# Fitting a nanobody to a helical patch on a dioxygenase

The surface covered by this nanobody was formed by two helical stretches and a short piece of loop, with charged, polar and hydrophobic side chains lying close together. It belongs to an Fe2OG dioxygenase domain-containing protein from a Rhodospirillaceae bacterium. Every structure and binding outcome described here was computed, and none was measured.

Target sequence: MRLSASETLLLFPTVLHVTRYREAQDLNFELKSTIDSLRRTILGTPPVEFGCTMFSTMVTEPSLHTRDSLAELVRFVLNEVSSFADVMDYDAPDVAISKCWLNILGPGDSCDLHNDINGCVSGIYFVNSAATEGSRLQIHAPLGDEMIVIKKSKVSDLNVTEIFFDGEPGDLLLFPSHLMRSWTLNKSKNEQQMFLFTATIS

Starting nanobody: EVQLVESGGGLVQAGGSLRLSCAASGSTFSTILLRWYRQAPGKQRELVASIFSSGDANYVDSVKGRFTISRDNAENTLYLQMNSLKPEDTAVYYCWDFNPDPSGDDYWGQGTQVTVSS

This is the structural model for those sequences.
Amino acid sequence: MRLSASETLLLFPTVLHVTRYREAQDLNFELKSTIDSLRRTILGTPPVEFGCTMFSTMVTEPSLHTRDSLAELVRFVLNEVSSFADVMDYDAPDVAISKCWLNILGPGDSCDLHNDINGCVSGIYFVNSAATEGSRLQIHAPLGDEMIVIKKSKVSDLNVTEIFFDGEPGDLLLFPSHLMRSWTLNKSKNEQQMFLFTATIS
Amino acid sequence: EVQLVESGGGLVQAGGSLRLSCAASGSTFSTILLRWYRQAPGKQRELVASIFSSGDANYVDSVKGRFTISRDNAENTLYLQMNSLKPEDTAVYYCWDFNPDPSGDDYWGQGTQVTVSS
Repeated sequence: MRLSASETLLLFPTVLHVTRYREAQDLNFELKSTIDSLRRTILGTPPVEFGCTMFSTMVTEPSLHTRDSLAELVRFVLNEVSSFADVMDYDAPDVAISKCWLNILGPGDSCDLHNDINGCVSGIYFVNSAATEGSRLQIHAPLGDEMIVIKKSKVSDLNVTEIFFDGEPGDLLLFPSHLMRSWTLNKSKNEQQMFLFTATIS
Repeated sequence: EVQLVESGGGLVQAGGSLRLSCAASGSTFSTILLRWYRQAPGKQRELVASIFSSGDANYVDSVKGRFTISRDNAENTLYLQMNSLKPEDTAVYYCWDFNPDPSGDDYWGQGTQVTVSS
């Protein structure tokens, strides 16, 4: 005789889409030249409203995706946004990049908790990896810490409130723009270079 | 459909020069980005040089100062001037044209053999 049965259901998953560009070595070779040019020609202004301290073109030049020097990266991102829409079962005949900017986290840089207001899908393309003690991307659970804190025997998928994503050169991370994220303090001597995107699905 | 045809390959002594050409048939090159690649026997295809429509060019370290990429928009032709050739430059050389369509493949030539004798 069966006295009881139970089932644990996971509902409303948060989605991160991770992919790597097959030709990343070739692309990043050209992107490094492009980054050098952008640093000489564009004023980098930290997005202070997010508590960020790094070089960023988000305020001064958020339309980098229109430049021929980024055309290969833009093509990759558009293809992957379409793949993300397929994973989500969106009816998405049109995808477009609405913003694209460069962030360079130097030694001592960080970025506080924020998201991409008015975005649909956010993307981060990693040109290089963080050095040991470099800045790490933190993704925060949509439902923040609340209620009574319970001691955990281990961190698991069922109890985690934040995760780290450590990008490698050529990685593209796509996620919903409302997802809160931050960048930890870069305690290393090295820069971390990335291109960021917001995209629309319609 | 764009078809790319390379020419100018051949056998040359070390220290010699060759000029490779790539022409598009049935259409024109993309106005954005063109590249030369090479593949030695048993090795992966590798980037050699690239050129944007602006004329900005990039070279891998092993060919800097010896190779020059250029394009002639009036003749719809991509060139690779190869000077001071070394035996390690021996490979099949491929022309590549960027396809801006996210769902499409890039365009590749069939390749031209370059052999550098010691």

Residues are numbered sequentially along each chain, without an antibody numbering scheme. In the starting model, all three binding loops (CDR1, CDR2 and CDR3) reached the target, and the nanobody's framework residues Tyr37 and Leu47 met it around Asp26 and Phe29. Each round made substitutions in the working design, the best one found up to that point, and was judged against it.

## Round 1: R35P + Y59D

R35P + Y59D was predicted to diminish binding sharply. Arg35 in CDR1 had formed salt bridges with the target's Glu30 and Glu72, while Tyr59 in CDR2 only grazed target Phe29. The variant could not be placed on the target with confidence. Proline removed a positive charge and aspartate added a negative one near an acidic surface, so either could have contributed.

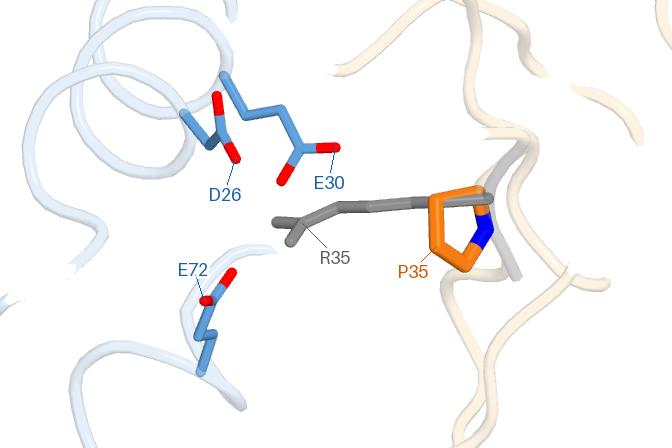
R35P overlaid on the earlier design's pose, with the old side chain in gray, the new one in orange and target Asp26, Glu30 and Glu72 in blue. These views use one predicted model apiece and draw its polar contacts as dashes; the description keeps to bonds found in a majority of the models.

## Round 2: F98Y + D106E

The CDR3 pair F98Y + D106E was predicted to be very harmful. Phe98 had rested against the target's Ala71, Glu72 and Arg75, and Asp106 had made a salt bridge with that arginine. Although the substitutions added only a hydroxyl and a methylene group, no reliable complex emerged, suggesting little room for adjustment along this helix.

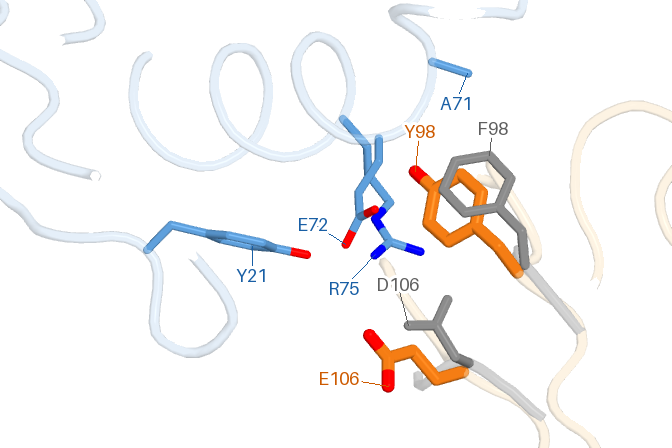
F98Y + D106E superimposed on the earlier pose, with target Tyr21, Ala71, Glu72 and Arg75.

## Round 3: F52G + P100D

F52G + P100D was predicted to boost binding, and the variant became the working design. Phe52 in CDR2 had lain against target Glu30, Asp68 and Ser69, and Pro100 in CDR3 had brushed target Arg75. Neither replacement kept a lasting contact, but the nanobody's Ser53 now packed against target Asp68. Removing the ring may have let CDR2 settle differently, though the aspartate could also have been responsible for the gain.

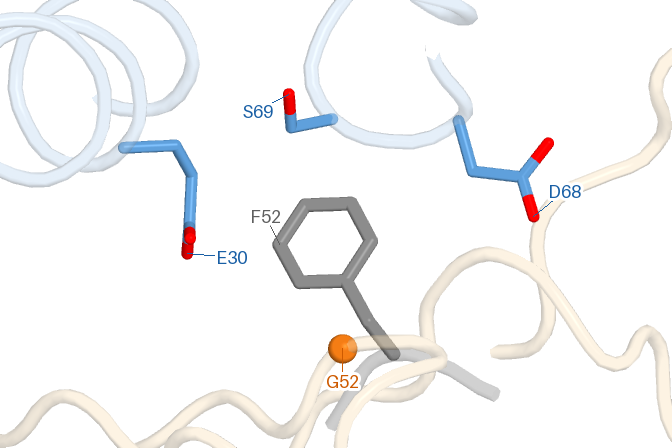
F52G beside target Glu30, Asp68 and Ser69.

## Round 4: L33I + Y59N

L33I + Y59N greatly diminished predicted binding. Leu33 in CDR1 had only skimmed the target's Glu30 and Glu72, as Tyr59 had its Phe29, yet the variant found no dependable docking position. Such light contacts do not explain so large a loss.

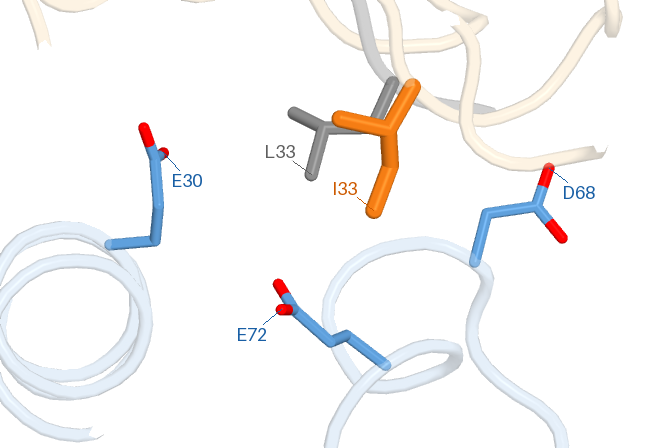
L33I with target Glu30, Asp68 and Glu72.

## Round 5: N58G + F98H

Combining N58G + F98H was predicted to do severe harm. Asn58 in CDR2 had leaned on target Phe29 and hydrogen-bonded to Glu30 and Ser33. Glycine has no side chain for those jobs, and histidine offered a smaller, more polar ring where Phe98 had met the helix. Either change might explain why the modelled complex became uncertain.

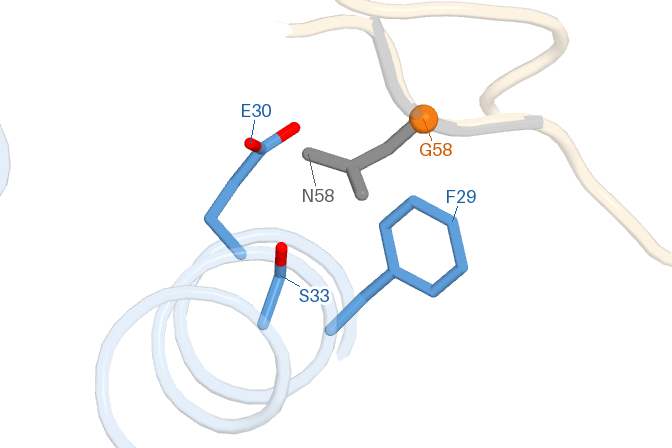
N58G laid over the earlier pose, near target Phe29, Glu30 and Ser33.

## Round 6: G52Y + S53K

G52Y + S53K was predicted to be helpful, and both substitutions were carried forward. Where glycine had made no steady contact, Tyr52 packed against target Asp68 and Ser69 and hydrogen-bonded to Glu30. Lys53 gave up serine's hydrogen bond and packing with Asp68, touching it only lightly, and the nanobody's Asn58 stopped packing against target Phe29.

The tyrosine's contacts may have outweighed those losses. Lysine's positive charge could also have suited the acidic neighborhood, since electrostatic attraction does not require direct contact.

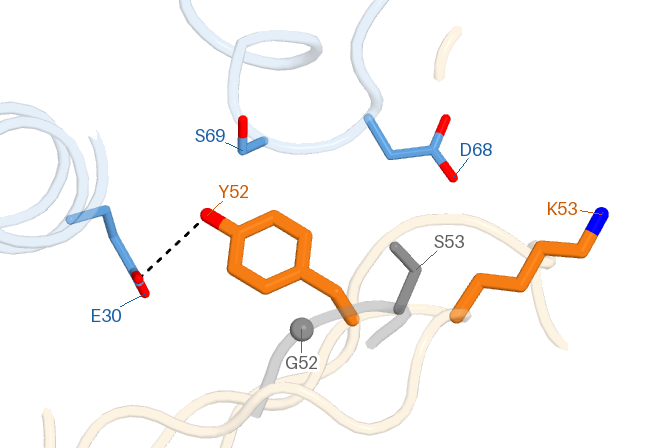
G52Y + S53K alongside target Glu30, Asp68 and Ser69.

## Round 7: L33P + K53S

Predicted binding was strongly diminished by L33P + K53S. Leu33 had been in marginal contact with target Glu72, and Lys53 with target Asp68, but the variant had no convincing placement. Serine at position 53 had been compatible with docking earlier, so suspicion fell more on proline, which restricts the backbone and may have distorted CDR1.

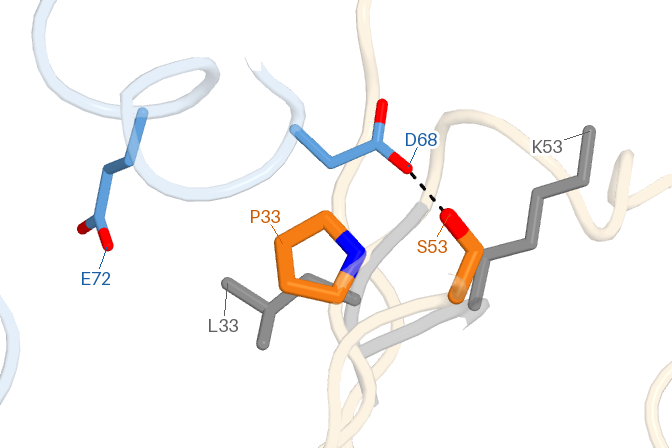
L33P + K53S with target Asp68 and Glu72.

## Round 8: R35A + F98D

R35A + F98D was predicted to be highly harmful. Alanine could not replace Arg35's salt bridges to target Glu30 and Glu72, and aspartate put a negative charge where Phe98 had packed against Glu72. No trustworthy pose remained, plausibly because attraction had been traded for repulsion.

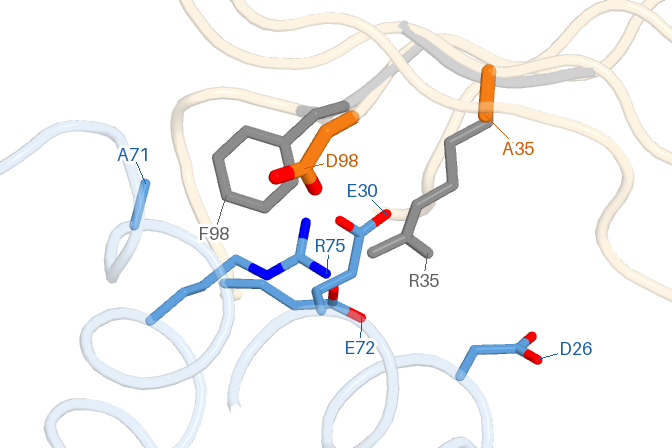
R35A + F98D overlaid on the earlier pose, with target Asp26, Glu30, Ala71, Glu72 and Arg75.

## Round 9: L33E + Y52N

With L33E + Y52N, binding was expected to diminish steeply. Glutamate replaced a leucine at the edge of target Glu72, potentially bringing like charges together. Asparagine lacked the ring and reach with which Tyr52 had engaged target Glu30, Asp68 and Ser69. The variant's position on the target was unresolved, so both explanations remained tentative.

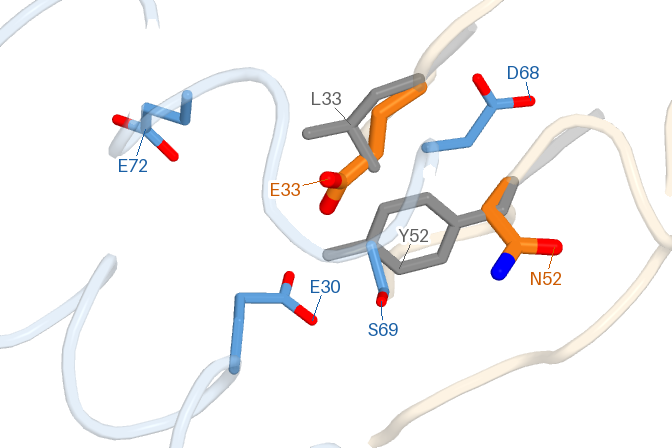
L33E + Y52N placed on the earlier pose, with target Glu30, Asp68, Ser69 and Glu72.

## Round 10: Y59F + F98Y

The aromatic exchange Y59F + F98Y was predicted to be very harmful. Phe59 still grazed target Phe29, while Tyr98 kept the packing against target Ala71, Glu72 and Arg75 and added a hydrogen bond to the Ala71 backbone. These contacts do not account for the loss. F98Y had also appeared in round 2, which hinted that its hydroxyl was unwelcome, although neither round tested it alone.

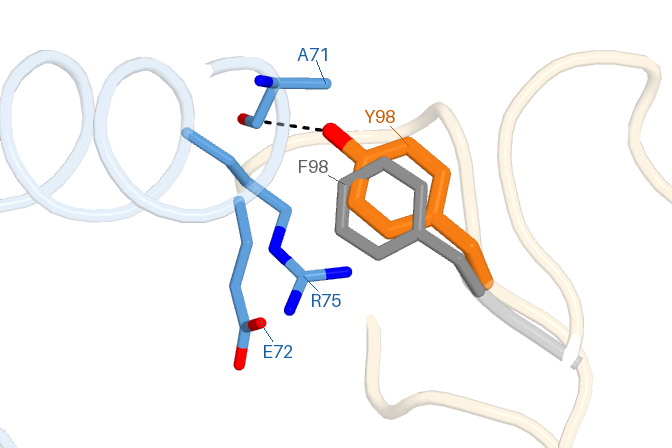
F98Y next to target Ala71, Glu72 and Arg75.

## Round 11: Y52R + Y59I

Y52R + Y59I was predicted to diminish binding. Arg52 hydrogen-bonded to the backbone of target Asp68 and Ser69 and still rested on Ser69, but lost tyrosine's packing with Asp68. Target Glu30 also lost its hydrogen bonds to nanobody positions 52 and 58, while Ile59 kept a faint contact with target Phe29. Despite the nearby acids, arginine formed no salt bridge, and its new bonds may not have repaid what was lost.

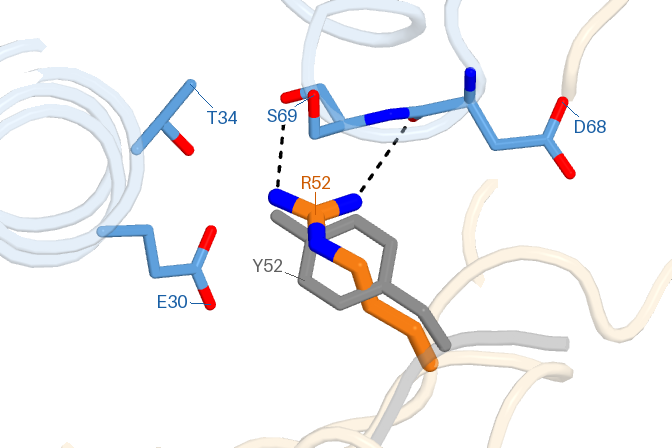
Y52R among target Glu30, Thr34, Asp68 and Ser69.

## Round 12: L33R + R35L

The prediction for L33R + R35L was one of serious harm. In effect, the arginine moved from position 35, where it had bridged target Glu30 and Glu72, to a position that had scarcely reached Glu72. Net charge was unchanged, yet confident docking disappeared, suggesting that the placement of the charge mattered.

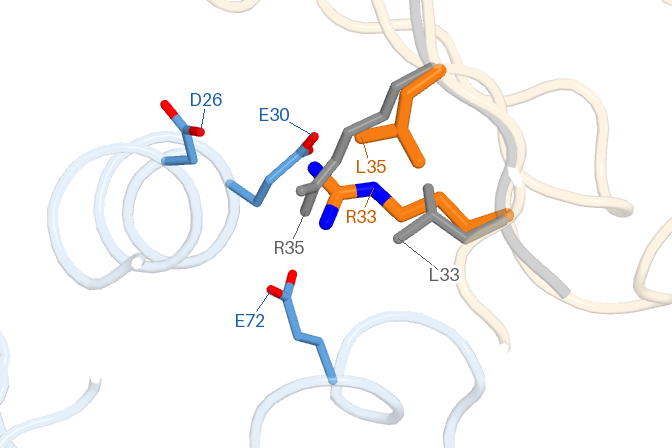
L33R + R35L superimposed on the earlier pose, with target Asp26, Glu30 and Glu72.

## Round 13: R35S + Y59R

R35S + Y59R was predicted to diminish binding greatly. Serine was uncharged and probably too short to stand in for Arg35 between target Glu30 and Glu72. An arginine at position 59, previously on the fringe of target Phe29, did not compensate, and no well-defined complex was found.

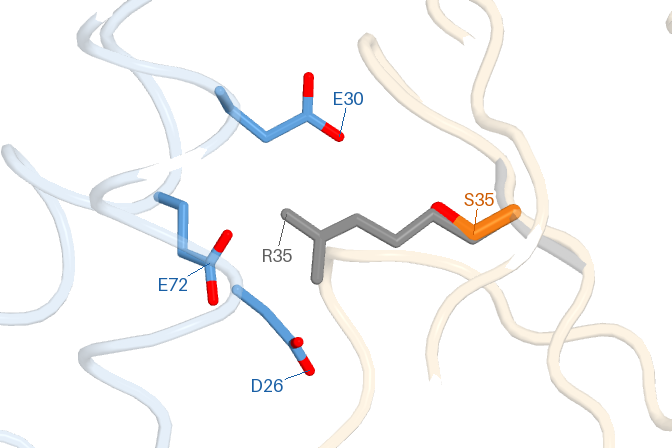
R35S laid over the earlier pose, near target Asp26, Glu30 and Glu72.

## Round 14: T31G + L34M

T31G + L34M was predicted to boost binding and joined the working design. Neither CDR1 position made a persistent target contact before or after. Elsewhere, the nanobody's Asn58 regained its packing against target Phe29, and Tyr52 lost its hydrogen bond to target Glu30. The benefit was presumably indirect, perhaps arising from loop shape or internal packing.

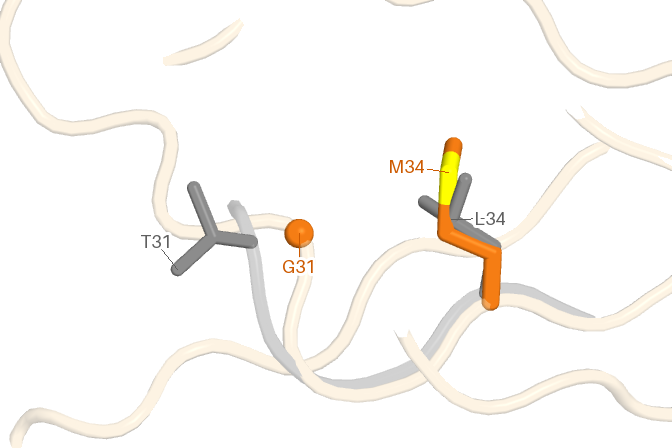
T31G + L34M, with no target residue near enough to be drawn.

## Round 15: Y52F + F98N

Y52F + F98N was predicted to be strongly harmful. Phe52 preserved the packing against target Asp68 and Ser69, but Asn98 hardly reached Glu72 and Arg75 and no longer met Ala71. The nanobody's Arg35 lost its salt bridge to Glu72, and its Asn58 lost the hydrogen bond to Glu30. New packing by Ile32 against target Ala71, and by Leu33 and Ser50 against target Glu30, did not make up the difference. Losing the ring at position 98 seemed the likelier cause.

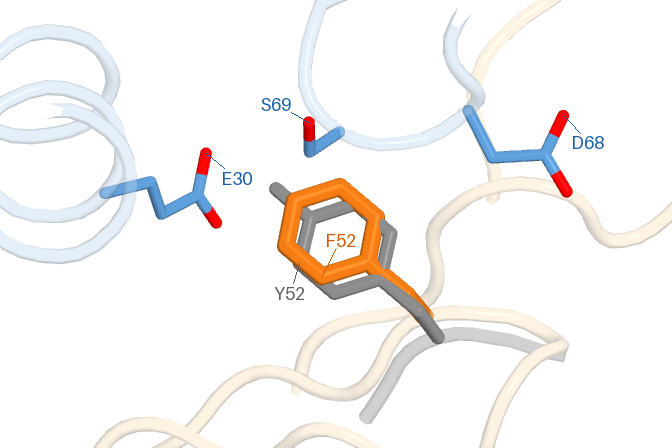
Y52F beside target Glu30, Asp68 and Ser69.

## The final design and what the target wants

The best design was the one from round 14, with predicted binding far better than at the start. It accumulated the substitutions of rounds 3, 6 and 14, which amounted to T31G + L34M + F52Y + S53K + P100D.

Final nanobody: EVQLVESGGGLVQAGGSLRLSCAASGSTFSGILMRWYRQAPGKQRELVASIYKSGDANYVDSVKGRFTISRDNAENTLYLQMNSLKPEDTAVYYCWDFNDDPSGDDYWGQGTQVTVSS

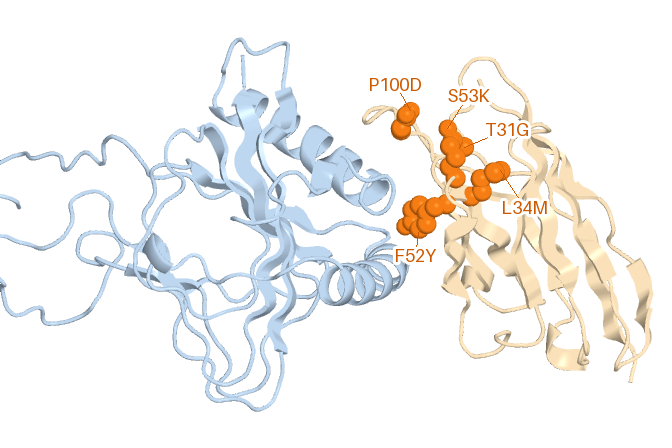
The whole final complex, with the target in pale blue, the nanobody in pale orange and side chains that differ from the start as orange spheres.

The predictions favored a long, positive side chain at nanobody position 35, where arginine paired with target Glu30 and Glu72, and a plain aromatic ring at 98, where phenylalanine covered target Ala71, Glu72 and Arg75. That target arginine was also held by the nanobody's Asp106, Pro102 and Asn99. On the other helix, the nanobody's polar Tyr37, Ser50 and Asn58 supplied hydrogen bonds to Asp26, Glu30 and Ser33, while its hydrophobic Leu47 and Val60 lay against Phe29. The target's loop was met by Ile32 and the ring of Tyr52.

The predictions argued against replacing Arg35, making position 98 more polar, or disturbing Leu33 and Tyr59 despite their light contacts, with the caveat that every substitution was tested alongside another. They favored keeping the central salt bridges and aromatic packing intact while adjusting the loop positions around them.